# Fitting a Helical Minibinder to a PaaI Family Thioesterase

The site on this PaaI family thioesterase from Betaproteobacteria is made mostly of loops, where nonpolar side chains lie among charged groups and exposed backbone. A binder has to cover the nonpolar surface while compensating any polar group that it strips of water. The candidate here is a three-helix minibinder of 87 residues.

Target sequence: MCEVDGGNGLIAQRAALAHELASAPGTLLTIPFLRHLGVQSVRYVPGDAVLRLPIEAHLENSFDMVHGGVTMTLLDVCMAMAARSVINESLAVSATGESHGVVTIEMKTSFLAPGMGTLFARGACLQKGASLLFCEGELFDLKGHLVATASGTFKAIRRKESLQAKAA

Starting binder sequence: GKVSEAERKRRVREAKAEFEAADREYSRFRDRMARKIEKVMEETGSDDLFEGYRKAMTPEDKEELRRLDRKVVRKHEKLMKAERGEN

The two are predicted to dock like this:
């Protein structure tokens, strides 16, 4: 399979992360759609989130590769979680239980290679403004090869607002 | 009863060896598939990786990939249990 990104170092780093997290205890996400897909959170720290999803037949398109909608969902959610982790870290110091959700403003996905097997989506929050967060995401397999990449902009919303929006 | 630290270390070494062997088997398979896909793309003059995958990989190949992928995950789980001292 052709490499779709530059440098053996990046592939090796992603593979090492995938090996670390391949069977790490996962947390089921509370949103029923994500639970139905079987998405698990396997890393959630300030600015960095990793999701894991074994691709089975019901998640594939007619060519037996991960459905593009599943790819976009994983990238949206991992970026949103990375953004949320940054917001909630800063609020935890100053608020008595108050928290924020996030909503997606926009995202762009690049589909680079067929997705098969166990996939990992890593979101990173690159920059936080007053209410906007700028993130990137990578979807890769157990060998660290990129399946897709994304960038996205997210908006922090207060707890009352987030009850209706249901951020990731 | 509970395993000794020496027994835990032995189990970790064994589980690690099994995980690494499964990972190598998976890697060799992935390399074979990559070469198969590249050959199809060269023969057809295509630079479309999705088309190459579609034409080169058989249902048996896809099933084998899933089998090997699951094996890596299972062996990794066994290794993590051994590191935590679990049976």
């Amino acid at each position: 399979m052709c490499e779709v990104d530059g440098g053996n170092g990046l592939i090796a780093q992603r593979a090492a992360l995938a090996h670390e997290l391949a069977s790490a205890p996962g947390t089921l996400l509370t949103i029923p759609f994500l639970r139905h897909l079987g998405v698990q959170s396997v890393r959630y720290v300030p600015g960095d989130a990793v999701l894991r999803l074994p691709i089975e037949a019901h998640l594939e398109n007619s060519f037996d590769m991960v459905h593009g909608g599943v790819t976009m969902t994983l990238l949206d959610v991992c970026m949103a979680m990375a953004a949320r982790s940054v917001i909630n870290e800063s609020l935890a110091v100053s608020a008595t239980g108050e928290s924020h959700g996030v909503v997606t403003i926009e995202m762009k996905t690049s589909f680079l290679a067929p997705g098969m097997g166990t996939l990992f989506a890593r979101g990173a929050c690159l920059q936080k403004g007053a209410s906007l967060l700028f993130c990137e995401g990578e979807l890769f397999d157990l060998k660290g090869h990129l399946v897709a990449t994304a960038s996205g902009t997210f908006k922090a919303i207060r707890r009352k607002e987030s009850l209706q929006a249901k951020a990731a | 009863g509970k395993v000794s630290e020496a027994e835990r270390k032995r189990r970790v070494r064994e589980a690690k060896a099994e995980f690494e062997a499964a990972d190598r088997e998976y890697s060799r398979f992935r390399d074979r598939m990559a070469r198969k896909i590249e050959k199809v793309m060269e023969e057809t003059g295509s630079d479309d990786l999705f088309e190459g995958y579609r034409k080169a990989m058989t249902p048996e190949d896809k099933e084998e990939l899933r089998r090997l992928d699951r094996k890596v995950v299972r062996k990794h789980e066994k290794l993590m249990k051994a590191e935590r001292g679990e049976n």

Every structure and every effect on binding described here comes from computation rather than experiment. In each round, a script mutates the running best, which at first is the starting binder.

## Round 1: H76L

With H76L in helix 3, the design is far more likely to bind, by the model, and becomes the running best. Binder His76 rests against target His19 and Ala22, hydrogen bonding to the backbone of His19 and Ser23 and to the Ser23 side chain. Leucine keeps only the packing against His19. Hydrogen bonds do not always repay the cost of shedding water, and a compact aliphatic group may suit this spot better than a ring.

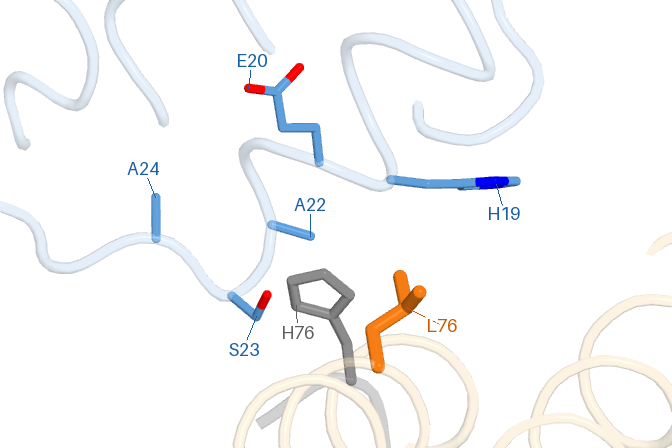
H76L beside target His19, Ala22 and Ser23, with the old side chain gray, the new one orange and target residues blue. These views use one predicted model apiece and draw its polar contacts as dashes; only those that persist from model to model count as bonds in the text.

## Round 2: R30Q and R66M

Together, R30Q in helix 1 and R66M in helix 3 make binding more likely in the model, and both are carried forward. Binder position 30 gives up its salt bridge to target Asp141 but stays against Lys143. Position 66 trades a salt bridge to target Glu60 for contact with Gly117.

Binder Lys62 now pairs with target Glu60 and hydrogen bonds to the Asp64 backbone, while the backbone of binder Asp23 gains a hydrogen bond to target Lys143. This rearrangement may outweigh the lost ion pairs, but neither mutation can be credited alone.

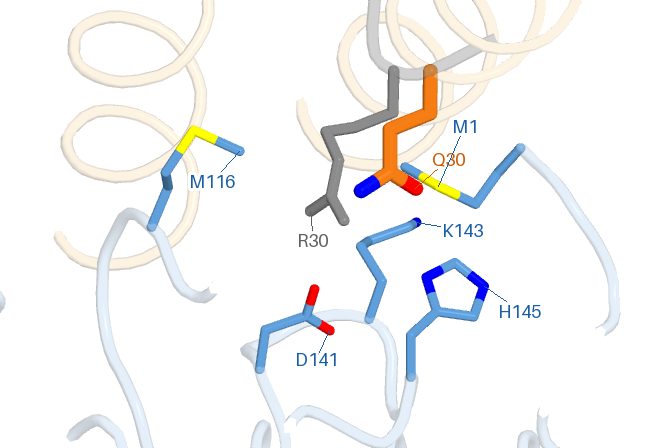
R30Q with target Asp141, Lys143 and His145.

## Round 3: F19L and Y26E

F19L and Y26E, both in helix 1, leave the design far less likely to bind, by the model. In the running best, Phe19 lies against target His19 and Tyr26 against target Lys143. The variant cannot be placed reliably, so its contacts offer no explanation, and the two mutations cannot be separated.

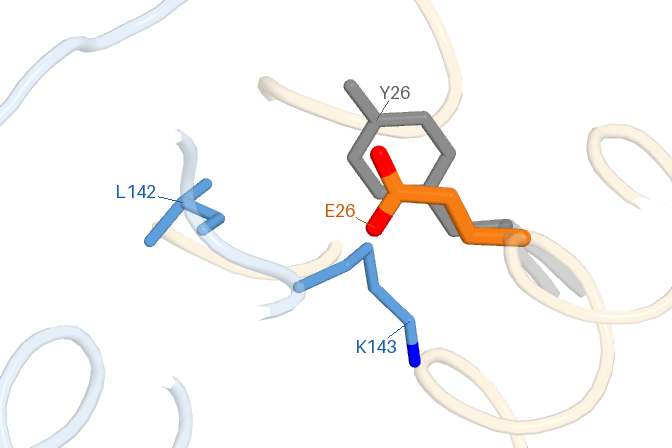
Y26E near target Leu142 and Lys143.

## Round 4: D23V

The model rates D23V, in helix 1, far less likely to bind. Binder Asp23 holds target Lys143 through a salt bridge and a hydrogen bond from its own backbone. Valine has no charge to offer the lysine, a plausible cause, although the variant's placement is too uncertain to confirm it.

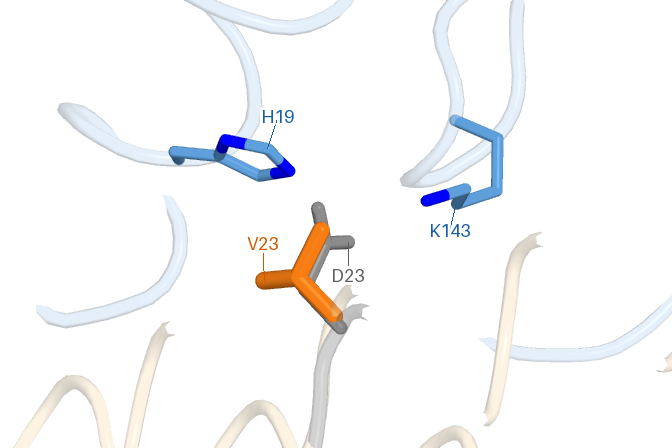
D23V overlaid on the earlier design's pose, with target His19 and Lys143.

## Round 5: S27Y

One helical turn further on, S27Y makes predicted binding far less likely. Binder Ser27 hydrogen bonds to target Lys143, whereas tyrosine only grazes it, and the backbone bond from binder Asp23 to that lysine also disappears. The ring probably carries the hydroxyl too far out to replace serine's.

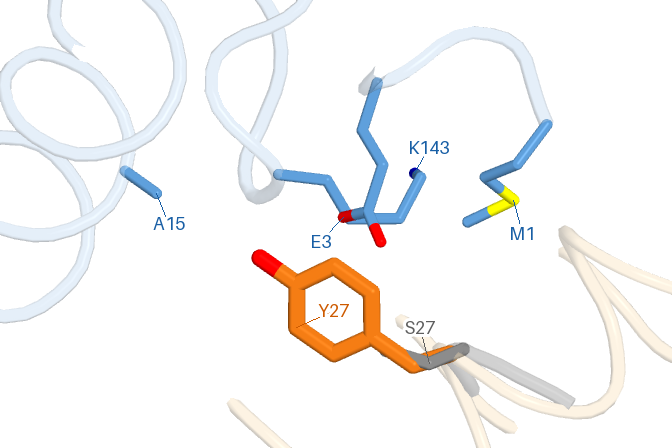
S27Y among target Met1, Glu3, Ala15 and Lys143.

## Round 6: A34V

With A34V in helix 1, the design is about as likely to bind as before, by the model, and alanine stays. Binder Ala34 just brushes target Met1 and Cys2, while valine settles against Met1. Extra contact at this end of the target chain appears to be worth little.

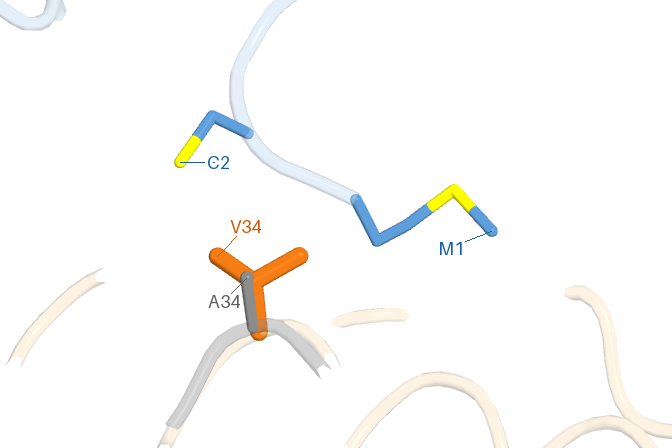
A34V next to target Met1 and Cys2.

## Round 7: R70D

Binding becomes far less likely in the model after R70D in helix 3. Binder Arg70 forms a salt bridge with target Glu56, while aspartate finds no lasting partner. Reversing the charge removes an attraction and may add repulsion between carboxylates.

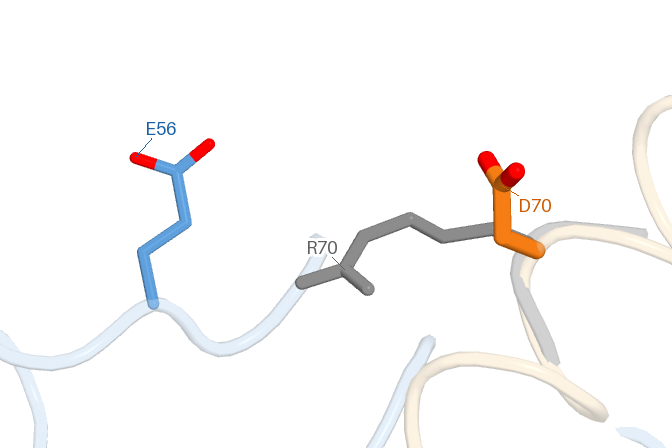
R70D with target Glu56.

## Round 8: F50I and K62R

Combining F50I in helix 2 with K62R in helix 3 gives a design far less likely to bind, by the model. Binder Phe50 covers target Phe111, Leu112, Ala113 and Pro114. Isoleucine keeps only Pro114 from that stretch, and also meets Met65.

Binder Arg62 packs and forms a salt bridge with target Asp64, giving up lysine's links to Glu60, Met116 and the Asp64 backbone. Binder Asp23 also loses its backbone bond to target Lys143. Reduced nonpolar coverage, altered polar pairing or both could be responsible.

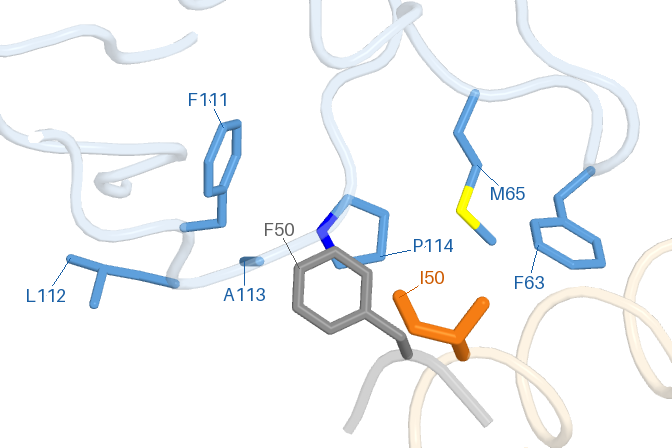
F50I with target Met65 and the stretch from Phe111 to Pro114.

## Round 9: F19V

F19V leaves the modelled likelihood of binding essentially unchanged and is not kept. Binder Phe19 leans on target His19, whereas valine makes no persistent contact, so this packing seems dispensable. That casts suspicion on Y26E in round 3, though leucine at position 19 is not tested alone.

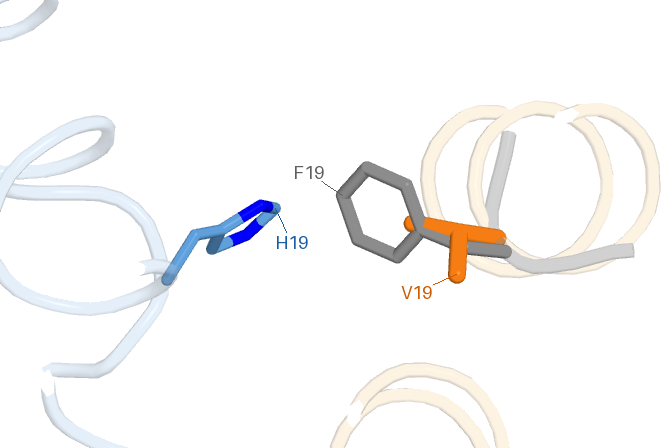
F19V beside target His19.

## Round 10: L76Y

By the model, the L76Y variant is far less likely to bind. Tyrosine keeps leucine's contact with target His19 and reaches Glu20, but binder Asp23 loses its backbone bond to target Lys143. Accommodating the larger ring may disturb the fit elsewhere.

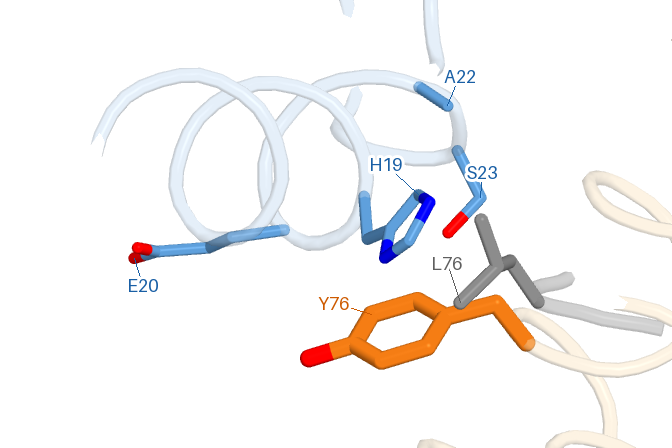
L76Y with target His19, Glu20, Ala22 and Ser23.

## Round 11: L65M and L76F

The helix 3 pair L65M and L76F makes binding far less likely in the model. Binder Leu65 ordinarily touches target Met116, and Leu76 touches target His19. No dependable arrangement emerges for the variant. A ring at position 76 is suspect after round 10, but this round cannot apportion the loss.

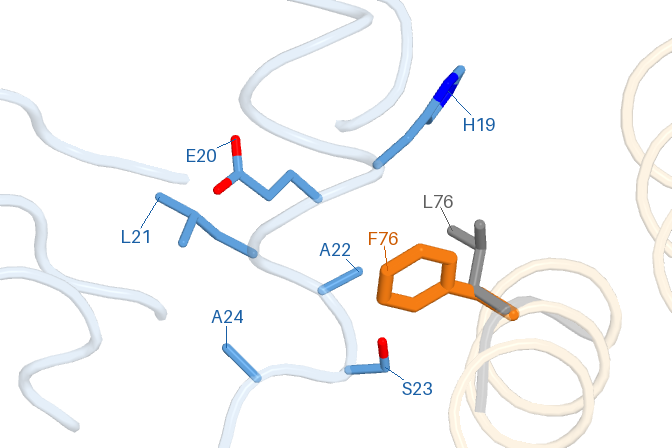
L76F superimposed on the earlier design's pose, with target His19 through Ala24.

## Round 12: R35E and D69E

With R35E in helix 1 and D69E in helix 3, the design is far less likely to bind, by the model. Neither residue at position 35 engages the target steadily. Binder Asp69 sits against target Gly117 and Thr118, hydrogen bonding to the threonine's backbone and side chain. Glutamate preserves these interactions and also reaches Ile55 and Leu142.

The binder shifts, however. Its Asp23, Met33 and Ile37 gain packing against target Lys143, Met116 and Pro114, respectively, while its Phe19 and Gln30 lose their packing and Asp23 its backbone hydrogen bond. The longer glutamate may keep its hold by displacing the binder, although an effect of R35E cannot be excluded.

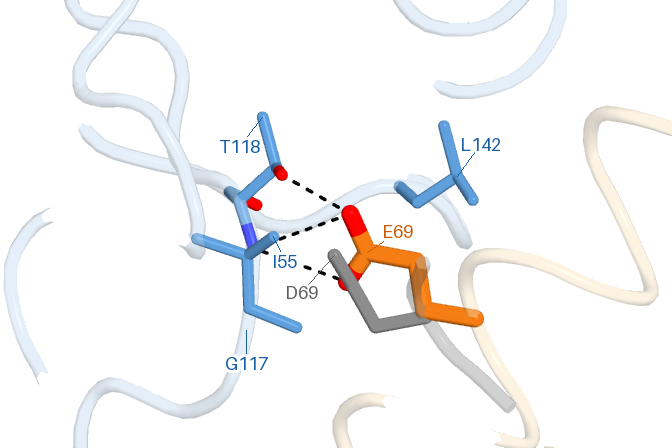
D69E among target Ile55, Gly117, Thr118 and Leu142.

## Round 13: Y26R

Y26R makes predicted binding far less likely. Binder Tyr26 lies against target Lys143, and the variant has no trustworthy pose for comparison. An aromatic face can support lysine's hydrocarbon stem, and losing that support would fit both this result and the one with glutamate in round 3.

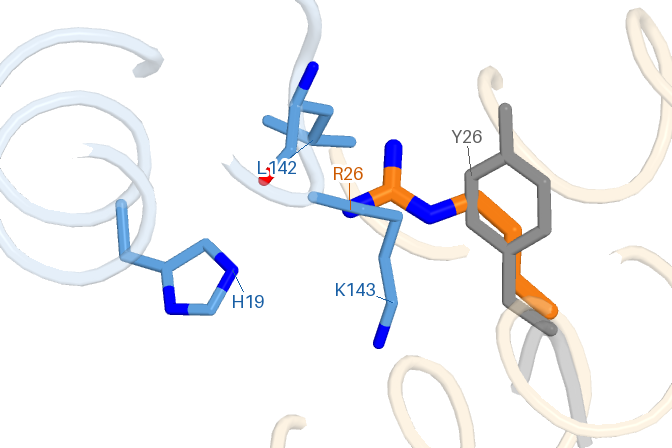
Y26R laid over the earlier design's pose, with target His19, Leu142 and Lys143.

## Round 14: F50Q and R70A

A design carrying F50Q and R70A is less likely to bind, by the model. Glutamine only skims the target stretch from Phe111 to Pro114 that phenylalanine covers, and binder Leu49 loses contact with target Ala113. Alanine forfeits the salt bridge to target Glu56. Either mutation could account for the decline.

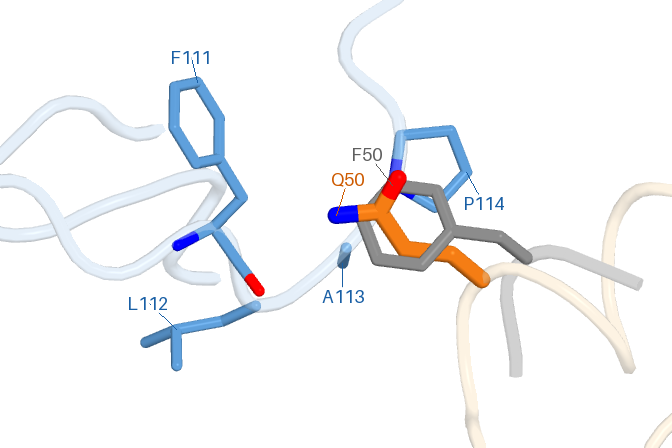
F50Q with target Phe111, Leu112, Ala113 and Pro114.

## Round 15: L76F

On its own, L76F leaves the design far less likely to bind in the model. Phenylalanine adds target Glu20 to leucine's His19 contact, and binder Val73 gains contact with target Ala22 and Leu142. These gains do not explain the loss. Still, the result suggests that ring size or shape, rather than the hydroxyl, is the trouble in round 10, and L76F could suffice to explain round 11.

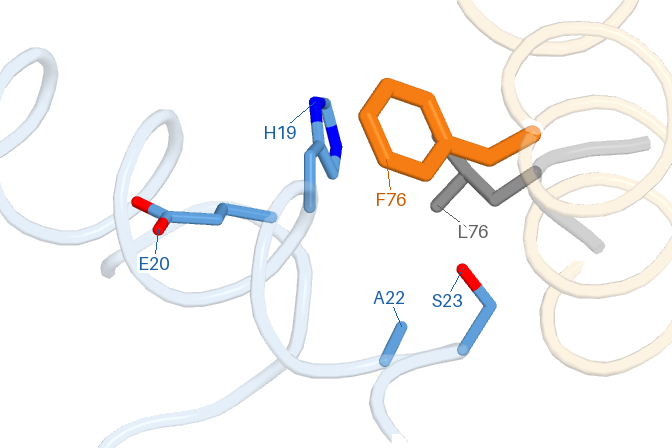
L76F near target His19, Glu20, Ala22 and Ser23.

## Round 16: L49I and D69V

The model finds binding far less likely with L49I in helix 2 and D69V in helix 3. Binder Leu49 normally touches target Ala113, and Asp69 hydrogen bonds to target Thr118. Valine's side chain cannot make such bonds, but with paired mutations and no reliable placement, that explanation remains tentative.

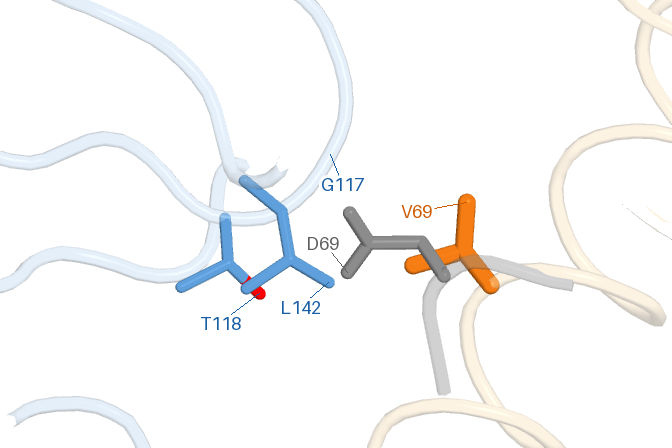
D69V overlaid on the earlier design's pose, with target Gly117, Thr118 and Leu142.

## What the predictions favor

The best design overall comes from round 2 and carries H76L, R30Q and R66M. By the model, it is far more likely to bind than the starting binder, and its interface is predicted with confidence.

Final binder sequence: GKVSEAERKRRVREAKAEFEAADREYSRFQDRMARKIEKVMEETGSDDLFEGYRKAMTPEDKEELMRLDRKVVRKLEKLMKAERGEN

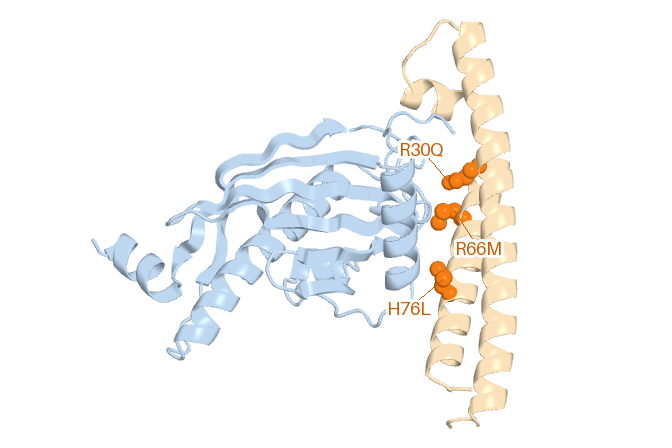
The final complex, with the target pale blue, the binder pale orange and the side chains that differ from the start as orange spheres.

The predictions favor surrounding target Lys143 with complementary groups from helix 1: a carboxylate at binder position 23, an aromatic ring at 26 and a small hydrogen-bonding side chain at 27. On helix 3, they favor a positive charge at 70 facing target Glu56 and a compact aliphatic residue at 76 against target His19. Binder Gln30 and Met66 are favored as a pair.

Evidence from paired mutations, which is less certain, supports a broad aromatic at binder position 50 over target Phe111 to Pro114 and a short carboxylate at 69 beside target Thr118. Binder positions 19 and 34 accept valine with little predicted effect. The changes to avoid are rings at 76, bulk at 27, charge at 26, loss of charge at 23 and charge reversal at 70.